Engineer: A tyrosine one helical turn beyond a pair of arginines marks this site on the HTH domain-containing protein from Propionispira.

The target sequence is: MTKEEIIELVVETVRKHDAKQKKVRHDRRLYNTRLLMKNYKVLMDHCNQSITAIQDIEQNESAIDILDSIDDTNRELYIETIKRSNLRTYIILQHIESMLQLLEIYCERTDKSRCYRVLSRHYVDGDTLIDIAKRENVERRTVYRDINFAIEKLSALIFGVDGLAVMS

The starting minibinder, 78 residues long, is: NEFREMKEAWDEAARLIEKARRGEATEADLRRLARASDALSEYLADPYIKREFEHTPLYKRIDALLDEGYAAIERARQ

Structure prediction before any mutation:
């Protein structure tokens, strides 16, 4: 079996599995949180190009209501749907930034400060995992585990669900 | 789509590992290898991929490529 054939088989199997799991609310929110963070710099750059338009914002629409309204059954269109509106991009980005601040506080209070630092360095600053591992003096797999922990907590914050008990 | 991104990361990592084995990798090449390796790591981190495929030969091959990629970076930077 060629390398390309193996890759195609994996992708098709993932698509079938992904379709089954997109309706499970928790898994969808974890997946969408990763998508948002993978594209954080893109959303930031898009928003910065529109910074003068920020002052024209008069909408009272919440970020959670916006995120709940977006069709997330097609993962390839999720970010592009957000970017179609400069206003929605700004509202969602401000929400993500606020939730990152809450995540930092949560991680500090629970002795998990490394988890926040690793998430921020990787997705916000664009650092590679190997450089983060060196900086934090931990193994690469530890950096990987920290990111997964942070994404779980961030998902609960961004989408306003079950993780609110963690904030109390 | 994720297939295209994963295939691109695989091809890039494999190419740069071979370049590093020949002693020809620049610092820019090592940064590119690190980023390709991070992209593959993120793919394997997906809960659906990990849960459904962690035991498969393909998953193990990607994981082995990641180990080789990061090892090549470490050796070159010593």
């Amino acid at each position: 079996m060629t390398k390309e054939e193996i890759i195609e088989l994996v992708v098709e199997t993932v698509r079938k599995h992904d379709a089954k799991q997109k309706k499970v609310r928790h898994d969808r929110r974890l997946y969408n949180t990763r998508l948002l963070m993978k594209n954080y710099k893109v959303l930031m750059d898009h928003c910065n190009q529109s910074i003068t338009a920020i002052q024209d914002i008069e909408q009272n629409e919440s970020a959670i209501d916006i995120l709940d309204s977006i069709d997330d059954t097609n993962r390839e269109l999720y970010i592009e749907t957000i970017k179609r509106s400069n206003l929605r991009t700004y509202i969602i980005l401000q929400h993500i930034e606020s939730m990152l601040q809450l995540l930092e506080i949560y991680c500090e209070r629970t002795d998990k400060s490394r988890c926040y630092r690793v998430l921020s360095r990787h997705y916000v600053d664009g650092d590679t995992l190997i450089d983060i591992a060196k900086r934090e003096n931990v193994e690469r797999r530890t950096v990987y585990r920290d990111i997964n922990f942070a994404i779980e907590k961030l998902s609960a914050l961004i989408f306003g669900v079950d993780g609110l008990a963690v904030m109390s | 789509n994720e297939f295209r991104e994963m295939k691109e990361a695989w091809d890039e990592a494999a190419r740069l590992i071979e370049k590093a084995r020949r002693g020809e990798a620049t610092e820019a090449d090592l940064r590119r290898l690190a980023r390709a390796s991070d992209a593959l790591s993120e793919y394997l981190a997906d809960p659906y991929i990990k849960r459904e495929f962690e035991h498969t030969p393909l998953y193990k091959r990607i994981d082995a490529l990641l180990d080789e990629g990061y090892a090549a970076i470490e050796r070159a930077r010593q």

How do they meet?

Analyst: Every structure and outcome here is computed, with binding judged by a model rather than measured. The binder's helix 2 lies against the target's Thr128, Leu129 and that tyrosine, Tyr144. Its helix 4 covers the target's Ile130 and pairs acidic groups with Arg140 and Arg141.

Engineer: What happens with the binder swaps M6I and I73L?

Analyst: A large predicted loss, so the starting design remains the incumbent, our best so far. Met6 has no lasting target contact, while Ile73 in helix 4 rests against the target's Ile130. The mutant cannot be placed reliably. Leucine's different branching may spoil that fit, but either swap could be responsible.

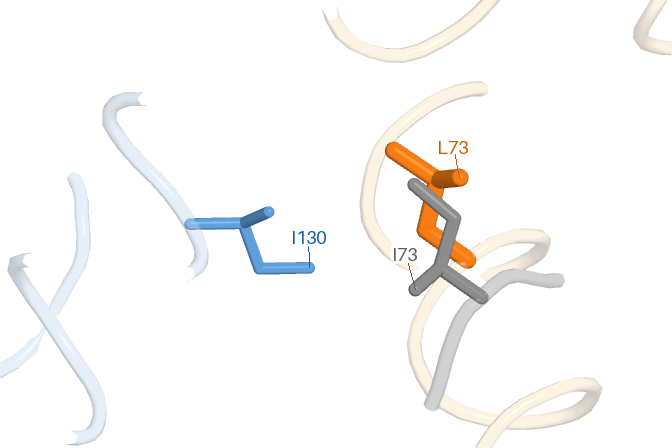
I73L beside the target's Ile130, with the old side chain gray, the new one orange and target residues blue. Each close-up shows one of several predicted models, with close polar atoms joined by dashes; the text goes by what most predictions agree on, which may be fewer bonds.

Engineer: And E5Y with M6W, in helix 1?

Analyst: The prediction is essentially unchanged, and neither is kept. Glu5 only grazes the target's Lys38, and neither new ring finds a lasting partner. The pose shifts, with binder Glu42 gaining a salt bridge to Lys38 and Glu2 losing its hydrogen bond to the target's Tyr31.

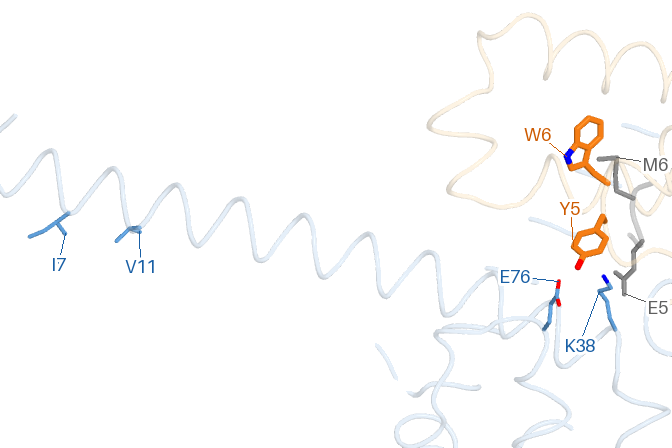
M6W and E5Y with the target's Ile7, Val11, Lys38 and Glu76.

Engineer: What about D38E and D67T?

Analyst: The predicted loss is large. Asp38 in helix 2 nestles against the target's His122, Thr128 and Leu129, hydrogen-bonding to the Leu129 backbone. Asp67 in helix 4 forms salt bridges with Arg140 and Arg141. Glutamate lengthens one side chain and threonine removes the other's charge, and either might explain why no dependable pose emerges.

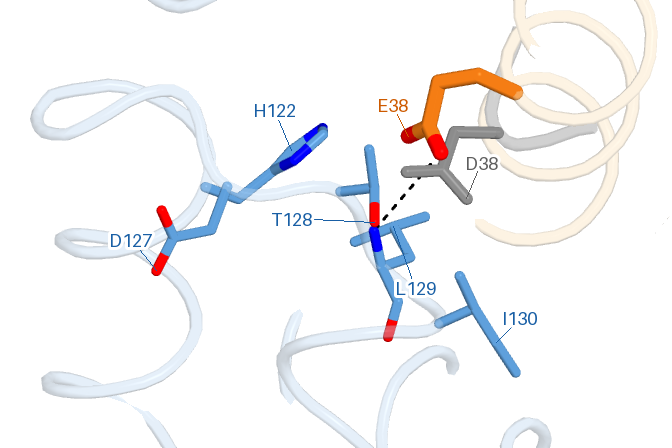
D38E with the target's His122 and Asp127 through Ile130.

Engineer: How do E42D and L58E fare?

Analyst: They bring a predicted gain and make the new incumbent. Glu42 in helix 2 touches the target's Lys38 and hydrogen-bonds to Tyr123, whereas the shorter aspartate only skims these, Arg34 and His122. In helix 4, Glu58 gives up leucine's faint touch on the target's Ile6. These contacts don't explain the gain.

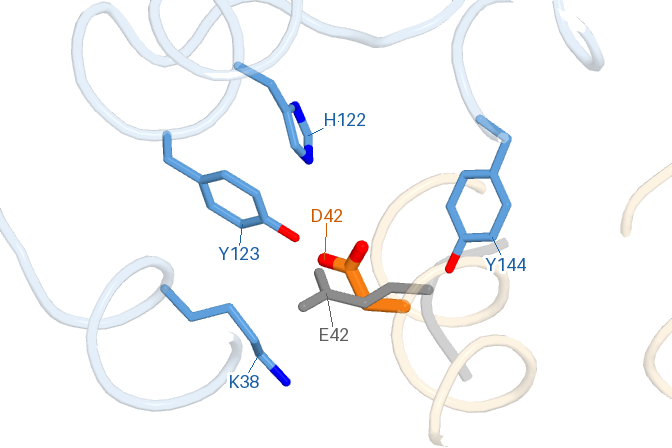
E42D with the target's Lys38, His122, Tyr123 and Tyr144.

Engineer: What do R31E and H55K do?

Analyst: This is a predicted gain, and both carry forward. Neither old residue holds the target, loop residue Lys55 stays free, and Glu31 in helix 2 lands near the target's Asp131, a charge pairing that should repel. Binder Phe3, Met6 and Lys7 do gain contacts near the target's N-terminus, which may contribute, while Asn1 leaves the target's Glu76.

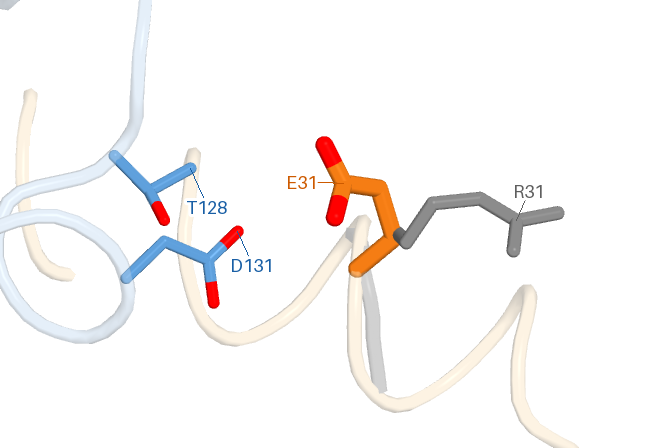
R31E with the target's Thr128 and Asp131, the old binder overlaid on the new pose.

Engineer: And L44M with Y70A?

Analyst: No appreciable predicted change, so the incumbent stays. Leu44 in helix 2 brushes the target's Val10 and Tyr144, and methionine holds neither. Tyr70 in helix 4 lies across the target's Ile130 and Arg140, while alanine reaches only Ile130. Binder Asp63 picks up a salt bridge to Arg140, perhaps compensating.

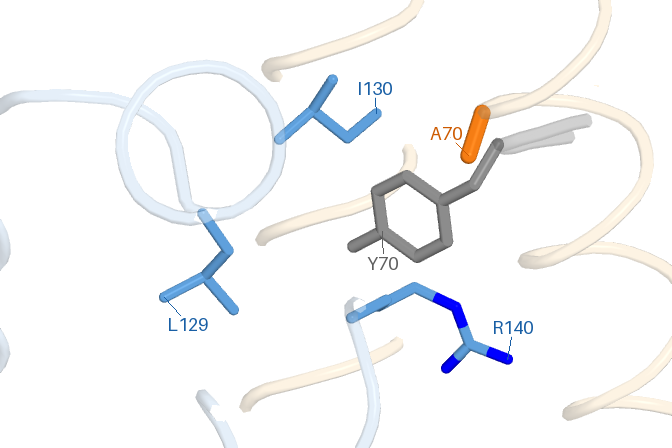
Y70A with the target's Leu129, Ile130 and Arg140.

Engineer: Suppose the swaps are A34W and D63E?

Analyst: Then we get a large predicted loss. Ala34 in helix 2 sits against the target's Thr128, and Asp63 in helix 4 pairs with Arg141. The mutant's placement becomes uncertain. Tryptophan plausibly overfills a space suited to a methyl group, though the longer acid could also matter.

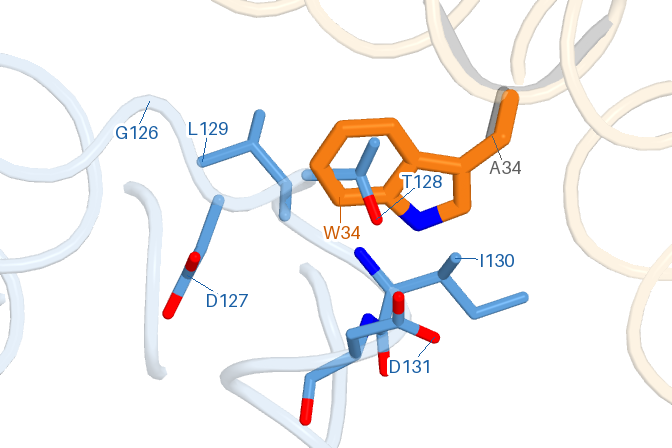
A34W, overlaid on the earlier pose, with the target's Gly126 through Asp131.

Engineer: What comes of F3P and I49V?

Analyst: The prediction holds level, and the pair is set aside. Phe3 in helix 1 touches the target's Glu4, Ile7 and Glu8, and Ile49 in helix 3 touches Thr13 and Val14. Both replacements let go, as do binder Met6 and Lys7. That suggests the target's N-terminal stretch offers little, casting doubt on its part in the earlier gain.

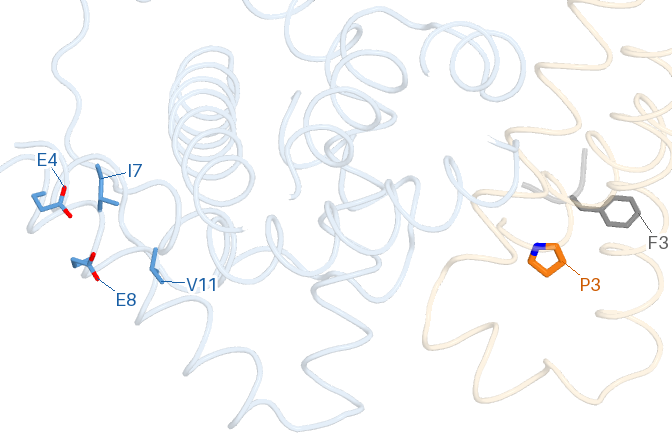
F3P with the target's Glu4, Ile7, Glu8 and Val11.

Engineer: How about N1S and S41T?

Analyst: A predicted gain, and the incumbent takes both. Ser1 just grazes the target's Glu76, where asparagine has no regular partner. Ser41 in helix 2 already touches the target's Tyr144 and hydrogen-bonds to it through its backbone. Threonine also bonds to Tyr144 and adds contact with Leu129, so its extra methyl may fill a gap. Binder Asp63 and Leu66 engage Arg140 too, though neither swap is isolated.

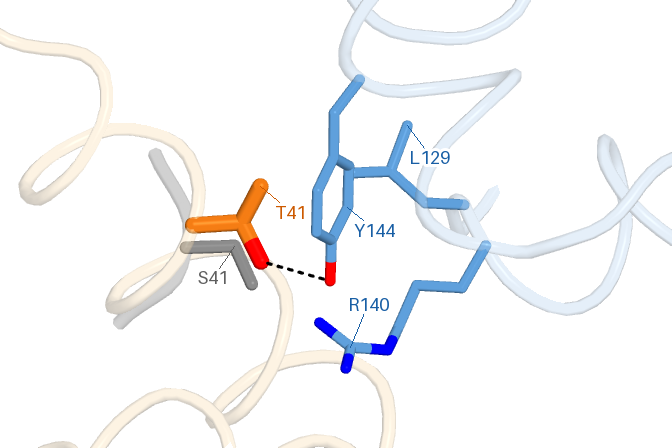
S41T with the target's Leu129, Arg140 and Tyr144.

Engineer: Where do Y48L and Y70E lead?

Analyst: To a predicted loss. Tyr48 in helix 3 leans on the target's Asp27, and leucine hardly reaches it. Tyr70 covers the target's Ile130 and Arg140 and now hydrogen-bonds to the Ile130 backbone. Glutamate only skims them, and binder Ile73 slips off Ile130. Since alanine was tolerated at 70, the cause may be a charge beside hydrophobic Ile130, or the swap at 48.

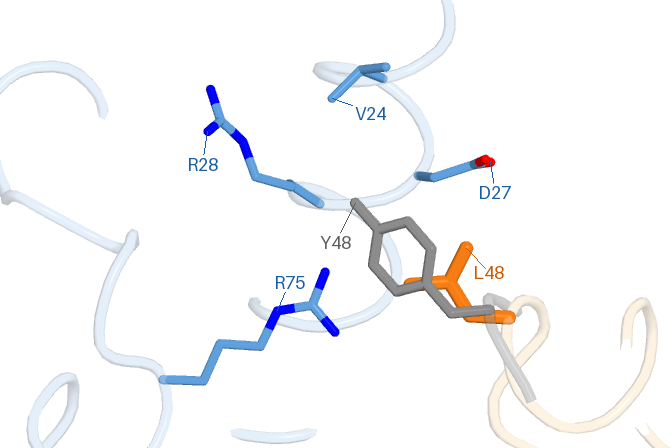
Y48L with the target's Val24, Asp27, Arg28 and Arg75.

Engineer: And D38S together with I73S?

Analyst: That gives a large predicted loss, with no trustworthy pose. Serine at 38 may be too short to bond to the target's Leu129 backbone, and serine at 73 offers little hydrophobic surface to Ile130. Their shares cannot be separated.

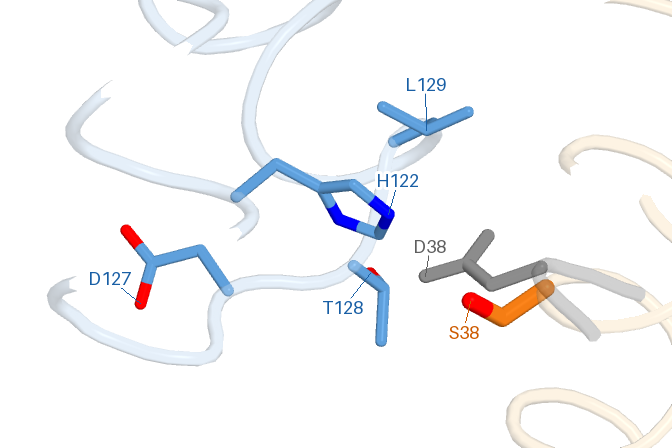
D38S with the target's His122, Asp127, Thr128 and Leu129.

Engineer: What do S1Y and D42T give?

Analyst: The outcome is a large predicted loss. Tyr1 makes fuller contact with the target's Glu76. But Asp42 hydrogen-bonds to the target's Tyr123 in the incumbent, and threonine merely brushes it. Binder Thr41 also loses its bond to Tyr144, and Asp63 releases Arg140. An acid may suit position 42, near the target's Arg34 and Lys38, although Tyr1 could share the blame.

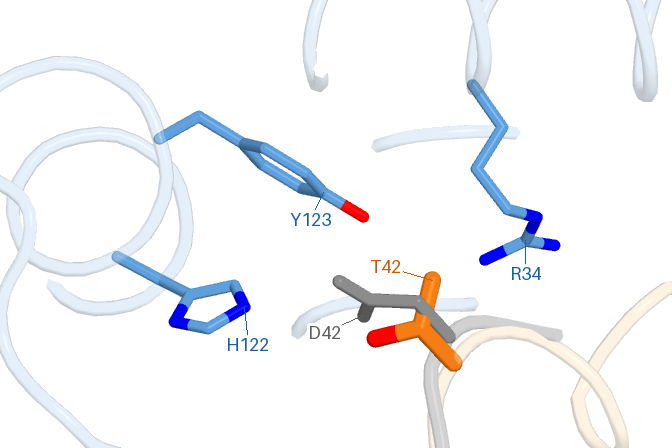
D42T with the target's Arg34, His122 and Tyr123, the old binder overlaid on the new pose.

Engineer: What if L44M is paired with I49V?

Analyst: Together they yield a predicted gain and join the incumbent. Leu44 has no lasting contact, whereas Met44 hydrogen-bonds through its backbone to the target's Tyr144. Position 49 stays clear of the target either way. A backbone bond points to a subtle repositioning of helix 2. Each swap appeared earlier in a neutral pair, so context seems to matter.

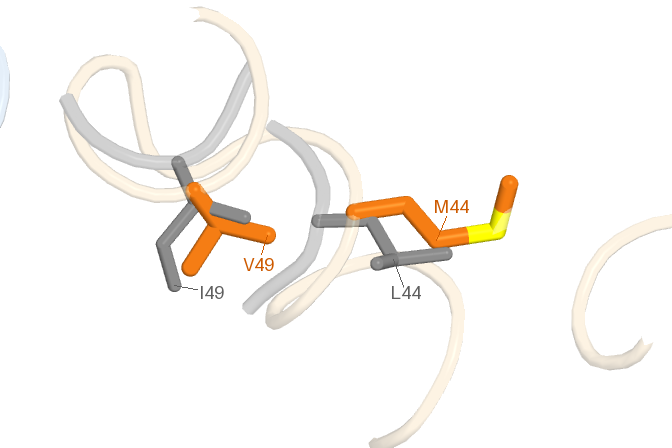
L44M and I49V, with no target residue near enough to draw.

Engineer: How does the mutant with R51G and I73V compare?

Analyst: It shows a large predicted loss. Arg51 in helix 3 forms a salt bridge with the target's Asp27, despite nearby Lys23. Glycine erases that and may loosen the helix. Val73 still touches the target's Ile130, but binder Asp63 loses Arg140 and Arg141. Position 51 is the likelier suspect, without being isolated.

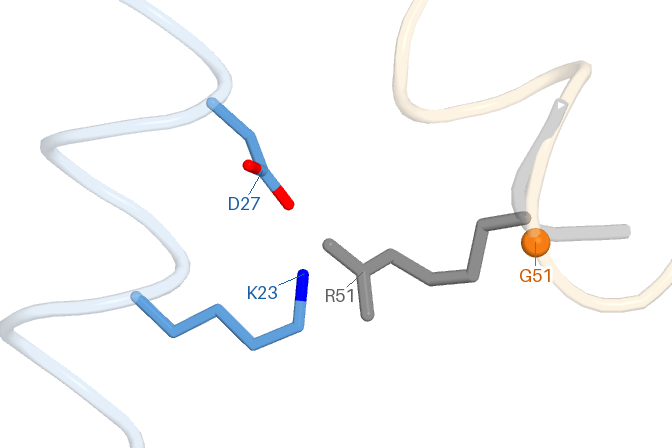
R51G with the target's Lys23 and Asp27.

Engineer: What about D38Q and D67E?

Analyst: A large predicted loss, and the model cannot settle on an arrangement. Glutamine is longer than Asp38 and uncharged, which may disrupt the bond to the target's Leu129 backbone. Glutamate keeps the charge Asp67 offers Arg140 and Arg141, but changes its reach.

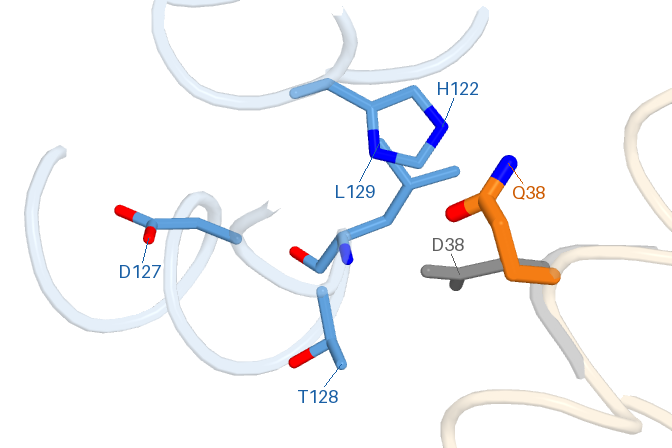
D38Q, overlaid on the earlier pose, with the target's His122, Asp127, Thr128 and Leu129.

Engineer: And D38Y with A45V, both in helix 2?

Analyst: Here too the predicted loss is large, and the docking is unreliable. Tyrosine puts a ring where compact Asp38 meets the target's His122, Thr128 and Leu129. Valine adds branching where Ala45 lies against Tyr144. Crowding at either spot is plausible.

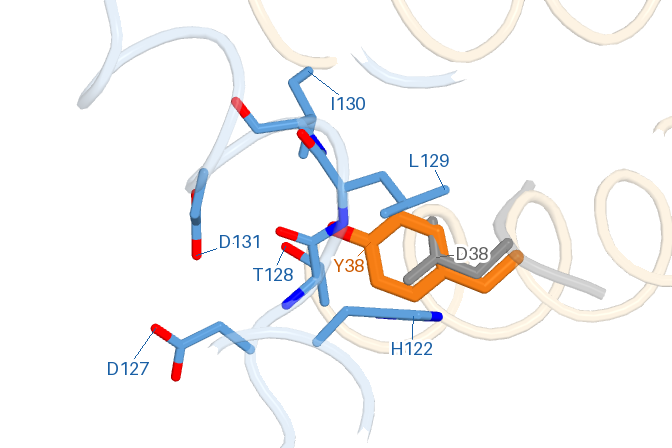
D38Y, overlaid on the earlier pose, with the target's His122 and Asp127 through Asp131.

Engineer: What happens with L66D and D67E, in helix 4?

Analyst: They produce a predicted loss. Leu66 rests against the target's Arg140, and aspartate drops that contact despite its complementary charge. Glu67 keeps the salt bridge to Arg140 but loses Arg141, and binder Asp63 releases Arg140. Extra negative charge apparently cannot replace fit. Because a pose survives with Glu67, Gln38 looks the likelier cause of the earlier pair's uncertain placement.

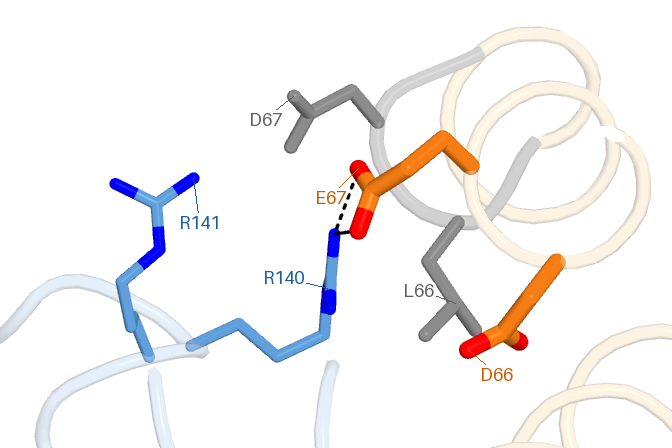
D67E and L66D with the target's Arg140 and Arg141.

Engineer: Which design comes out best overall?

Analyst: The incumbent carrying N1S, R31E, S41T, E42D, L44M, I49V, H55K and L58E. It is a large predicted gain over the start, with a confidently modelled interface.

Its sequence is: SEFREMKEAWDEAARLIEKARRGEATEADLERLARASDALTDYMADPYVKREFEKTPEYKRIDALLDEGYAAIERARQ

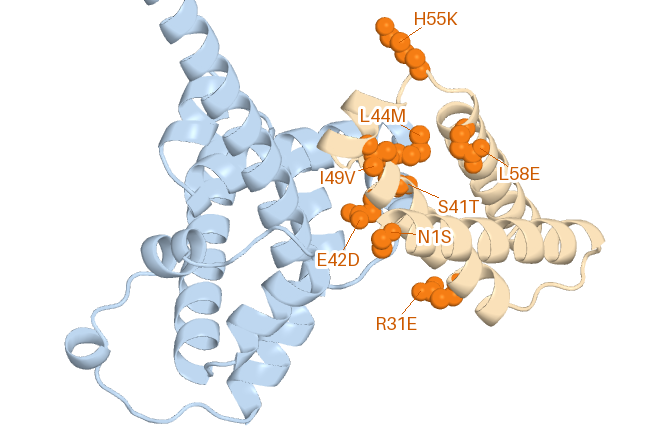
The final complex, target pale blue and binder pale orange, with side chains that differ from the start as orange spheres.

Engineer: So what does this target want from a binder?

Analyst: Since the swaps come in pairs, the lessons are inferences. On binder helix 2, the predictions favor compact side chains: Ala34 against the target's Thr128, Asp38 at the Leu129 backbone, Thr41 between Leu129 and Tyr144, and Ala45 against Tyr144. Asp42 supplies an acid for the target's Arg34 and Lys38, and the Met44 backbone bonds to Tyr144.

On helix 4, they favor Asp63 and Asp67 for the target's Arg140 and Arg141, with hydrophobic Leu66 alongside. Ile73 and Tyr70 cover the target's Ile130, though that ring appears dispensable. On helix 3, Tyr48 and positively charged Arg51 meet the target's Asp27.

They argue against replacing Asp38 or Ile73, adding bulk at 34 or 45, removing the charge at 42, 51 or 67, and putting acids at 66 or 70.